Mutational analysis of a minibinder against a YdhG-like protein

The site on this YdhG-like domain-containing protein, from a Gammaproteobacteria bacterium, poses a mixed chemical problem. Aliphatic and aromatic side chains on its strands lie among basic residues and loops with exposed backbone, so a binder must cover nonpolar surface while accommodating the polar groups around it.

Target sequence: MSRRKTNETDESVDDFIDSIADERKRDDCRAIARIMSDATGMSPRMWGTSIIGFGKRHYRYADGKPAEICQVGFAPRARSFAFYLPKYPEHASLVAHLGKHRYHGGCLHLSKLADVDSSVLSRMVGAAFRMPDGATD

Starting binder, 71 residues in three helices: SEEEERDMKIKKRALELAAEIIKKVSPDVSKDLLLMIVNMEVDEMLEEEGSLSDEIVEEVYELVEKMVRAR

Backbone model:
């Protein structure tokens, strides 16, 4: 029945971050979570096993069943941080000033936080977070 | 790495299928939101399994159909 793996959980975000073996990756993960929390005004929550999400959107499947997803999120990956940011109108102008990044598998990826201007990242996250539910497509 | 490239090709196929279904159905729920959900879901499948198989494309098809098509 429940095929989705990306459900909100009560797992500790701090414990998840603390489990990251590499100190620099762990420090970047914590800093990104703080940047995103500040940009959204939301406390971080775990979604699935590896995604740190901020905010919550409620929507319905076509059959009427309710569902939820975070408004924005990110995850540490083997060689990068993947960001889940819905499309926003300021994207092209902001990303031009972000710094070193790439798009991989449809997501924004950063190798490390030091490669980017954190104020630009914060503005990108805030813009994506403020996109209205569903109606703005 | 060859494994990472193969996984990303499979993910790309799954996302292209999702986008195609969403475009044809034109659901009330945002296209960008639905694609973000599929993207997150495929990434969690990859994390759990360690690799993607072509079966993921069928799982994405079923998920997207449930989200956008009644019955």
């Amino acid at each position: 029945m429940s095929r989705r793996k990306t459900n909100e959980t009560d797992e500790s975000v701090d414990d998840f971050i603390d489990s990251i073996a590499d100190e620099r990756k762990r420090d970047d993960c914590r800093a990104i979570a703080r940047i995103m929390s500040d940009a959204t005004g939301m406390s971080p929550r775990m979604w699935g096993t590896s995604i740190i999400g901020f905010g919550k959107r409620h929507y319905r499947y076509a059959d009427g069943k309710p569902a939820e997803i975070c408004q924005v999120g990110f995850a540490p990956r083997a060689r990068s941080f993947a960001f889940y940011l819905p499309k926003y109108p300021e994207h092209a102008s902001l990303v031009a000033h972000l710094g070193k990044h790439r798009y991989h598998g449809g997501c924004l990826h950063l190798s490390k936080l030091a490669d980017v201007d954190s104020s630009v990242l914060s503005r990108m996250v805030g813009a994506a977070f403020r996109m209205p539910d569903g109606a703005t497509d | 790495s060859e494994e990472e490239e193969r996984d990303m090709k499979i993910k790309k196929r799954a996302l292209e299928l999702a986008a195609e279904i969403i475009k044809k159905v034109s659901p009330d729920v945002s296209k960008d939101l639905l694609l973000m959900i599929v993207n997150m879901e495929v990434d969690e499948m990859l994390e759990e399994e360690g690799s993607l198989s072509d079966e993921i494309v069928e799982e994405v098809y079923e998920l997207v159909e449930k989200m956008v098509r009644a019955r």

All structures and outcomes are computed rather than measured, and each change in binding reflects how a structure prediction model rates that variant's interface. Each design is made from, and compared with, the best so far, called the reference. Mutated residues belong to the binder, and their contact partners to the target.

Design 1. The mutations are methionine 40 to glutamate, aspartate 43 to glutamate, glutamate 59 to methionine and leucine 63 to methionine. In helix 2, Met40 lies against Thr6, Ile51, Ile69, Cys70 and Tyr84, and Asp43 hydrogen-bonds to Tyr84. The design scores below the reference. The binder shifts, with Glu40 pairing with Arg4 and Glu43 with Arg77. Placing a carboxylate between isoleucines may cost more than these salt bridges return.

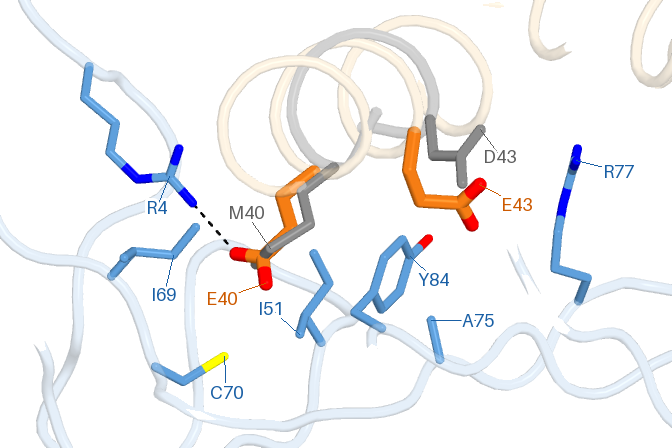
Methionine 40 to glutamate and aspartate 43 to glutamate, with old side chains gray, new ones orange, and target residues including Arg4, Ile51, Ile69, Arg77 and Tyr84 blue. Only one of the repeated predictions is pictured each time, with dashes for its possible hydrogen bonds; some don't hold up in repeat predictions, and the text doesn't count them.

Design 2. This design changes leucine 33 to serine, glutamate 41 to aspartate, lysine 66 to methionine and alanine 70 to valine. Glu41, in helix 2, hydrogen-bonds to the backbone of Lys5 and Thr6, while Leu33 touches Arg57 and Ile69. Predicted binding is about unchanged, and the reference stays. Asp41 keeps those bonds and pairs with Arg4. The other mutated positions largely disengage, but the binder moves and gains backbone bonds to target Arg60 and Ala62, which may compensate.

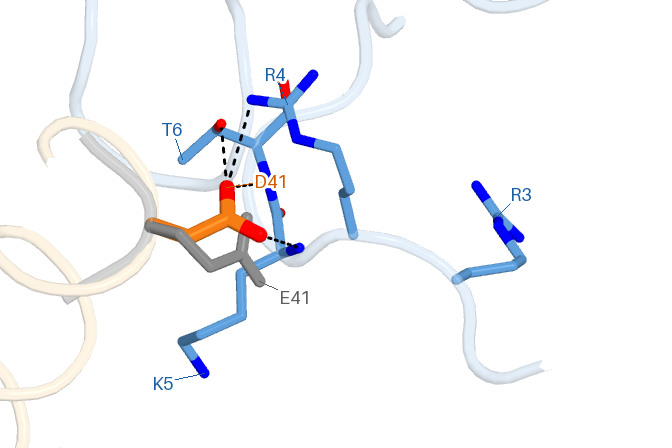
Glutamate 41 to aspartate, beside target Arg4, Lys5 and Thr6.

Design 3. Lysine 11 to histidine accompanies glutamate 44 to aspartate. Lys11 touches Gly105, and Glu44, in helix 2, hydrogen-bonds to the backbone and side chains of Thr49 and Ser50. The design comes out about level in the prediction and is not retained. His11 leaves the target, and the shorter Asp44 touches only Thr6. A shift again brings backbone bonds to target Arg60 and Ala62, possibly offsetting the loss.

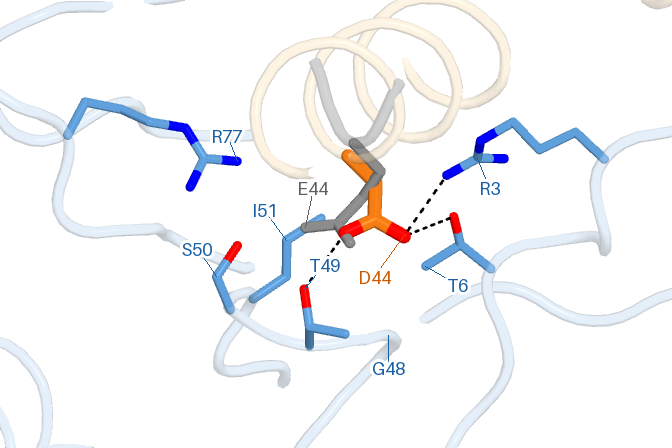
Glutamate 44 to aspartate, with target Thr6, Thr49 and Ser50.

Design 4. The mutations are glutamate 44 to methionine, facing the target's Thr49–Ser50 turn, and leucine 63 to tyrosine, where helix 3 meets Arg4. The calculation strongly disfavors the pair. Met44 rests against Lys5, Gly48 and Ile51 without hydrogen bonds, and Tyr63 only grazes the target. Leaving the turn without a polar partner is a likely cost.

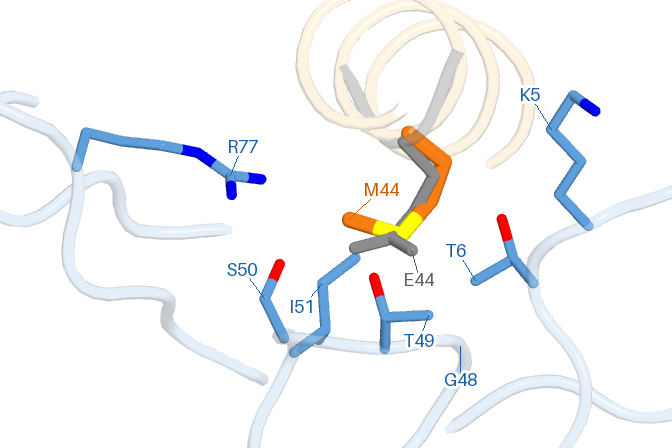
Glutamate 44 to methionine, near target Lys5, Gly48, Thr49, Ser50 and Ile51.

Design 5. This design combines aspartate 43 to glutamine, methionine 45 to leucine, glutamate 47 to proline and leucine 63 to asparagine. The old residues contact Tyr84, Lys5, Arg77 and Arg4, respectively. The set is expected neither to help nor to hurt, so the reference stands. In a shifted pose, Gln43 hydrogen-bonds to Ser50 and the Pro47 backbone to Arg77, while Leu45 and Asn63 disengage. The new bonds may replace the lost polar contacts.

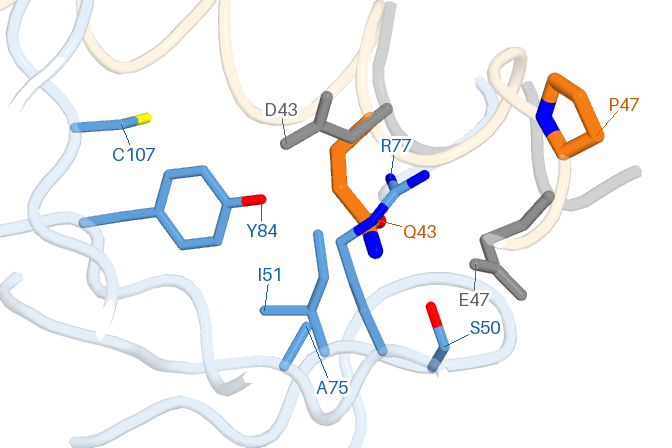
Aspartate 43 to glutamine and glutamate 47 to proline, with target Ser50, Arg77 and Tyr84.

Design 6. Aspartate 28 to glycine and lysine 31 to tyrosine alter positions without lasting contacts, while methionine 40 to leucine and glutamate 44 to tyrosine alter the partners of the nonpolar patch and the turn. The design scores far below the reference. Leu40 keeps most of methionine's contacts, but Tyr44 lies on Lys5 and Thr6 and makes no bonds to the turn. A bulky ring is probably a poor substitute for the carboxylate.

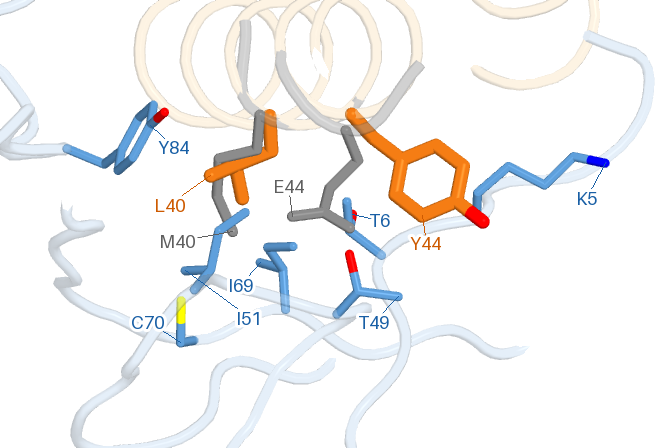
Glutamate 44 to tyrosine and methionine 40 to leucine, among target Lys5, Thr6, Ile51, Ile69 and Tyr84.

Design 7. The mutations are aspartate 32 to phenylalanine, aspartate 43 to methionine, methionine 67 to tryptophan and valine 68 to tyrosine. Asp32 touches Lys87, Asp43 bonds to Tyr84, and Met67, in helix 3, pairs its backbone with Ala62. Together they are predicted to impair binding severely. The binder moves, Phe32 reaches Pro86, and neither new ring in helix 3 engages the target. Met43 loses the Tyr84 hydrogen bond and sets a nonpolar group against Arg77, which may contribute.

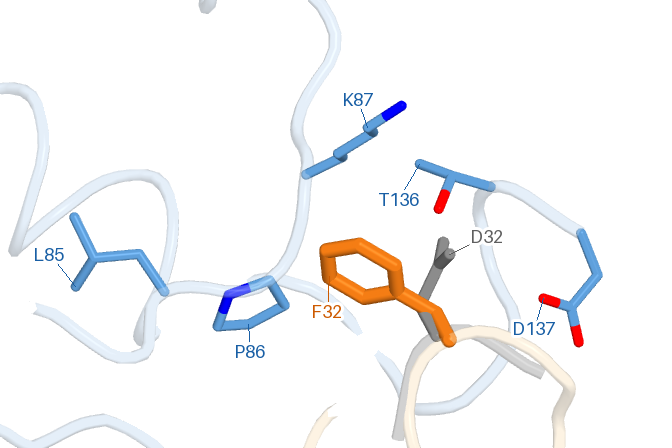
Aspartate 32 to phenylalanine, near target Pro86, Lys87 and Asp137.

Design 8. Glutamate 47 to serine changes the helix 2 residue that pairs with Arg77, and glutamate 62 to glutamine changes one with no regular partner. The design comes out behind in the prediction. Ser47 only brushes Ser50 and Arg77, and Gln62 remains free. The lost salt bridge probably matters because, unlike in design 5, nothing replaces it.

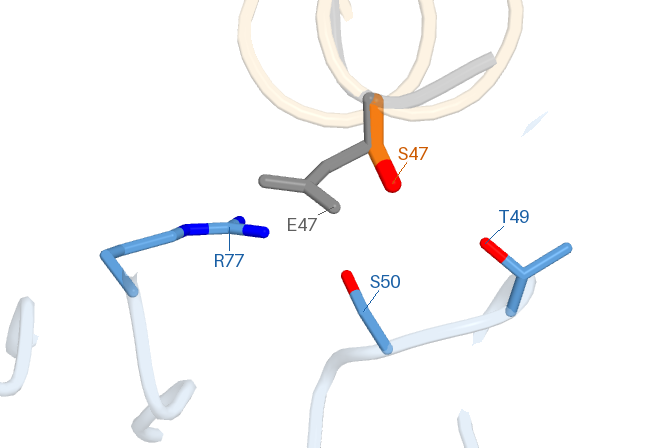
Glutamate 47 to serine, beside target Ser50 and Arg77.

Design 9. This design changes glutamate 4 to aspartate, asparagine 39 to serine, glutamate 62 to asparagine and lysine 66 to glutamate. Glu4 pairs with Arg79, Asn39 bonds to the Gly105 backbone, and Lys66 contacts Tyr61 and Ala62. The calculation shows no clear preference, and the reference remains. Ser39 preserves its hydrogen bond, while Asp4 and Glu66 lose contact. Backbone bonds from binder Lys24 and Ser26 in a shifted pose may balance the losses.

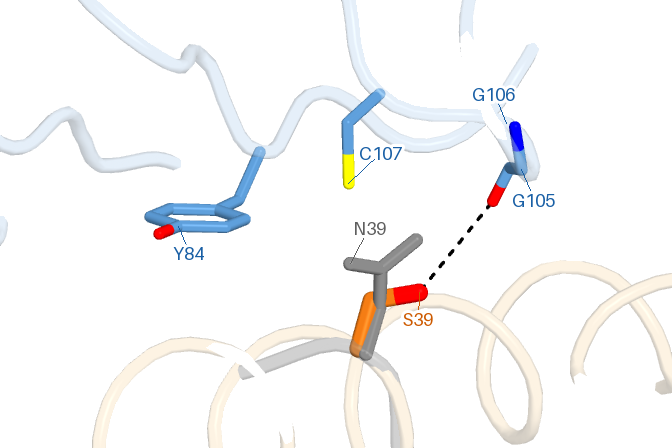
Asparagine 39 to serine, with target Tyr84, Gly105 and Cys107.

Design 10. Isoleucine 37 to phenylalanine is paired with glutamate 59 to arginine. Ile37, in helix 2, sits on Tyr59 and Ile69, whereas Glu59 has no stable contact. The pair is expected to hurt considerably. Phe37 keeps the same partners, Arg59 approaches Lys5, and hydrogen bonds to the target backbone at Gly105 and Ala62 disappear. Charge repulsion, crowding by the ring, or both could be responsible.

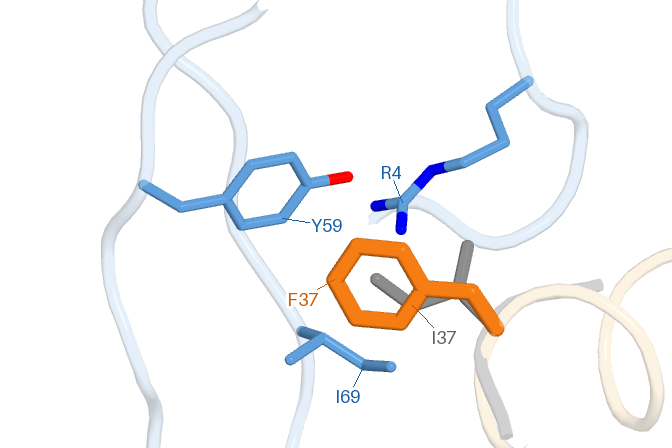
Isoleucine 37 to phenylalanine, with target Arg4, Tyr59 and Ile69.

Design 11. The mutations are lysine 24 to glycine, at the end of helix 1, and glutamate 65 to tyrosine, in helix 3. Neither old residue consistently touches the target. The design is predicted to improve binding and becomes the reference. The binder repositions, with Gly24 and Ser26 making backbone bonds to Ala62 and Arg60, and Tyr65 resting on Gly105. Helix 3 now runs along target His104, Cys107 and His109. Similar backbone bonds arise in earlier designs without a gain, so the helix 3 contacts may be the difference.

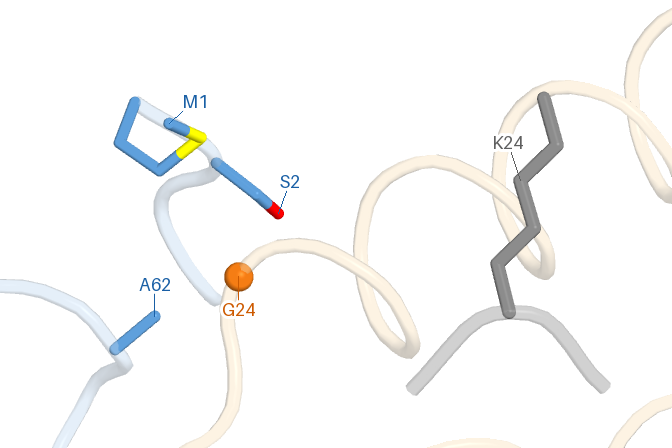
Lysine 24 to glycine, with the old binder laid onto the new pose, near target Met1, Ser2 and Ala62.

Design 12. Leucine 33 to threonine and asparagine 39 to histidine both lie in helix 2. Leu33 now only skims Arg57, Tyr59 and Ile69, and Asn39 bonds to Gly105. The design scores about level with the reference and is set aside. Thr33 hydrogen-bonds to Asp133, and His39 keeps the Gly105 bond while adding contacts with Tyr84, Gly106 and Cys107. Loss of the salt bridge from binder Asp43 to target Arg77 may cancel these gains.

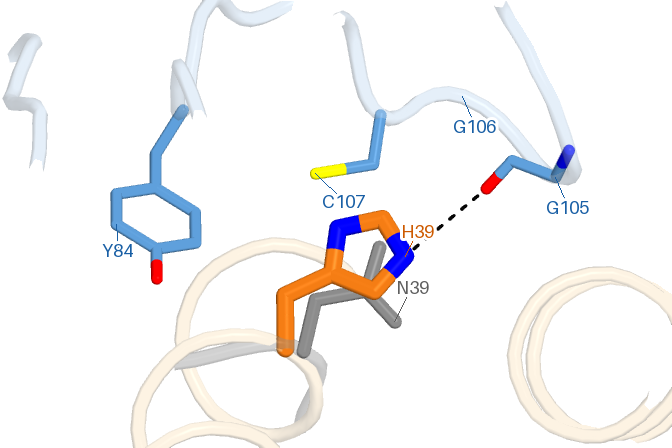
Asparagine 39 to histidine, among target Tyr84, Gly105, Gly106 and Cys107.

Design 13. This design combines valine 25 to threonine, leucine 33 to isoleucine, asparagine 39 to leucine and tyrosine 61 to lysine. Val25 touches Tyr59, Leu33 is loosely engaged, Asn39 bonds to Gly105, and binder Tyr61 contacts His104, Cys107 and His109. The calculation favors the set, which becomes the reference. Thr25 stays on Tyr59, and Lys61 retains a hydrogen bond to His109. Ile33 settles against Arg57 and Pro86, and Leu39 against Tyr84 and Cys107. Better nonpolar packing along helix 2 is a plausible reason, although no mutation is isolated.

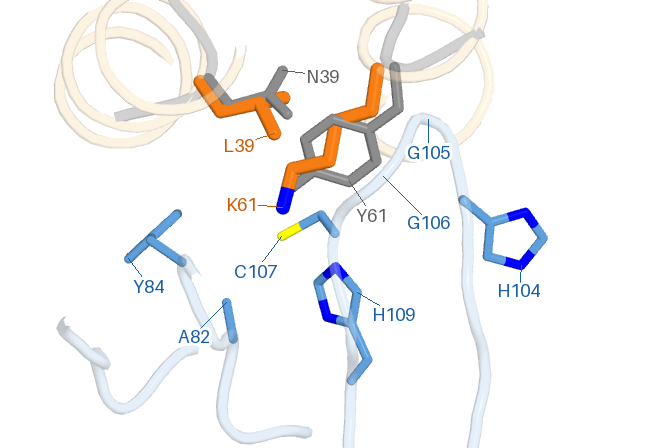
Tyrosine 61 to lysine and asparagine 39 to leucine, with target Tyr84, His104, Cys107 and His109.

Design 14. The mutations are leucine 35 to tyrosine, glutamate 44 to tryptophan, aspartate 54 to serine and lysine 61 to glutamate. Leu35 grazes Gly105, Glu44 holds the turn, Asp54 pairs with Arg79 and Arg102, and Lys61 bonds to His109. The design falls behind in the prediction. Tyr35 gains a bond to Gly105 and Glu61 keeps the one to His109. However, Trp44 bonds only to the Thr49 side chain, and Ser54 forms no salt bridges. Removing these acids from a basic surface probably outweighs the gain.

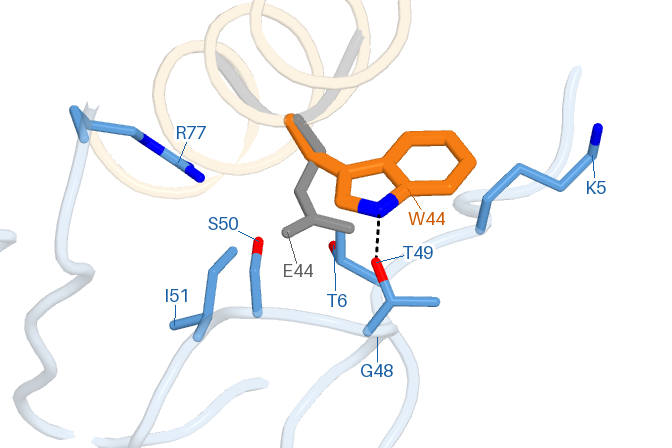
Glutamate 44 to tryptophan, near target Lys5, Thr6, Thr49 and Ser50.

Design 15. Aspartate 28 to serine and aspartate 32 to serine lie around the start of helix 2. Asp28 brushes Gly134 and Ala135, and Asp32 touches Lys87. Little change in binding is expected, and the reference is kept. Ser28 has no persistent partner, while Ser32 hydrogen-bonds to the Lys87 backbone. These peripheral charges appear dispensable.

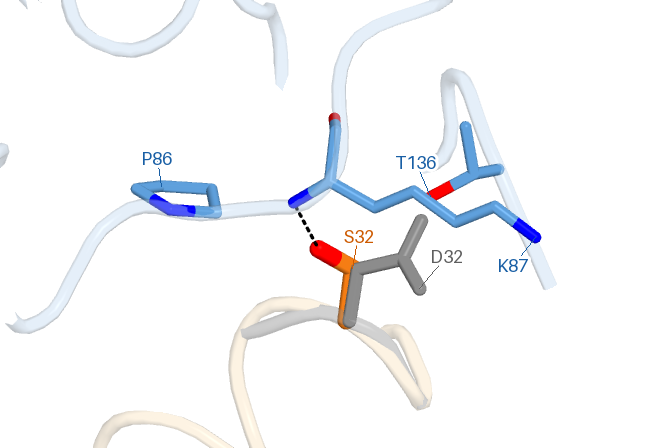
Aspartate 32 to serine, beside target Pro86, Lys87 and Thr136.

Design 16. This design changes leucine 35 to phenylalanine, aspartate 43 to glutamate, glutamate 47 to tryptophan and glutamate 62 to tyrosine. Asp43 and Glu47 contact Arg77, and Glu62 now touches His104 and bonds to the Gly105 backbone. The combination is disfavored by the calculation. Phe35 meets Gly106, Glu43 preserves aspartate's interactions, and Trp47 lies on Ser50 and Arg77. Tyr62 scarcely reaches the target, and binder Glu58 loses its salt bridge to Arg102, suggesting that loosening helix 3 contributes.

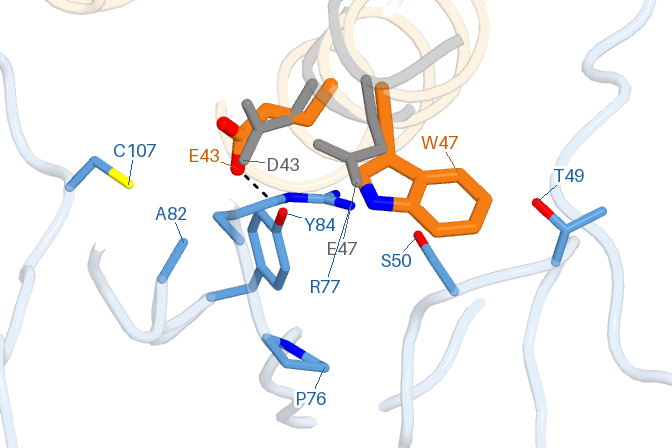
Aspartate 43 to glutamate and glutamate 47 to tryptophan, with target Ser50, Arg77 and Tyr84.

Design 17. The mutations are threonine 25 to tryptophan, aspartate 28 to histidine, glutamate 44 to threonine and glutamate 58 to serine. Thr25 touches Tyr59, Glu44 bonds to the turn, and Glu58 pairs with Arg102. They are predicted to impair binding. Trp25 spreads over Arg4, Tyr59, Tyr61 and Ala67, and Ser58 trades its salt bridge for a hydrogen bond to His104. Thr44 seems too short to reach the turn, and the added aromatic contact apparently cannot repay the polar losses.

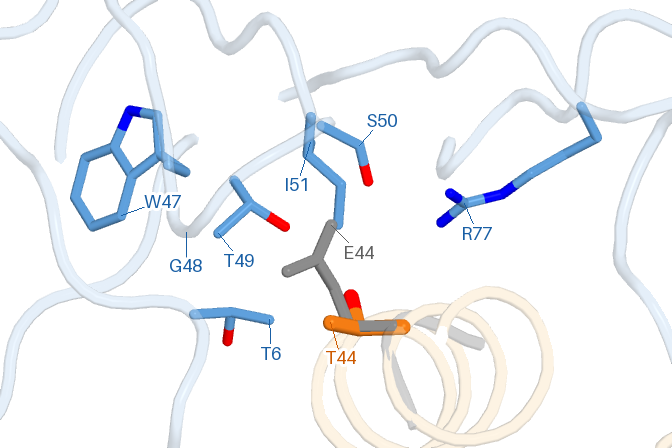
Glutamate 44 to threonine, near target Thr6, Thr49, Ser50 and Ile51.

Design 18. Lysine 12 to glutamate alters a helix 1 position outside the interface, and glycine 24 to lysine restores the starting residue where the backbone bonds to Ala62. The prediction is essentially a tie, leaving the reference in place. Glu12 stays free, while Lys24 keeps the backbone bond and adds contacts with Met1, Ser2 and Tyr61. Glycine thus seems unnecessary here, which points indirectly to Tyr65 in design 11.

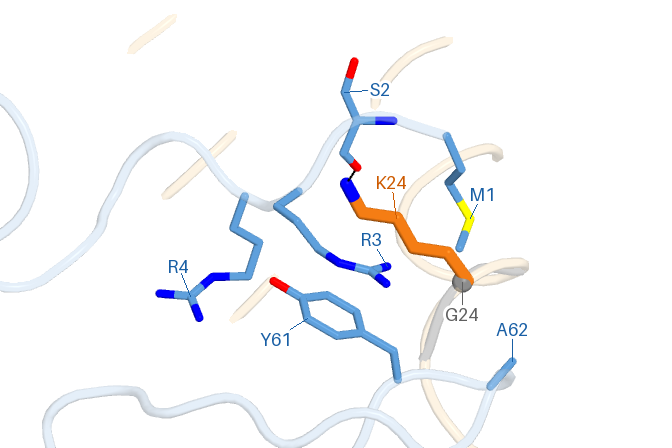
Glycine 24 to lysine, with target Met1, Ser2, Tyr61 and Ala62.

The best overall is design 13, which scores far above the start and has a confidently predicted interface. It carries Gly24 and Tyr65 from design 11, together with Thr25, Ile33, Leu39 and Lys61.

Final sequence: SEEEERDMKIKKRALELAAEIIKGTSPDVSKDILLMIVLMEVDEMLEEEGSLSDEIVEEVKELVYKMVRAR

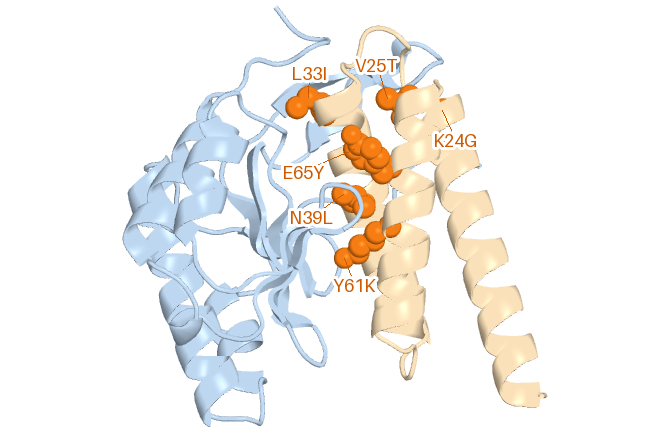
The final complex, with the target pale blue, the binder pale orange, and side chains that differ from the start as orange spheres.

The predictions favor a binder whose helix 2 carries the interface with a nonpolar face. Binder Ile33, Met36, Ile37, Leu39 and Met40 cover the surface around target Ile51, Ile69, Tyr84 and Pro86. Acids on the same helix meet the polar rim: Glu41 bonds to the target's Lys5–Thr6 backbone, Asp43 to Arg77 and Tyr84, and Glu44 to the Thr49–Ser50 turn. On one flank, binder positions 24 and 26 supply backbone hydrogen bonds. On the other, helix 3 offers Asp54 and Glu58 to the target's Arg79–Arg102 pair, a hydrogen-bonding side chain at 61 to His109, and Glu62 and Tyr65 to the Gly105 loop.

The calculation most consistently disfavors designs without an acid at binder position 44, although each carries other mutations too. More tentatively, it argues against a charge at binder position 40, a ring at 37 combined with a positive charge at 59, and removing helix 3 acids that engage the target. Adding large aromatic side chains is not predicted to make up for losing these polar contacts.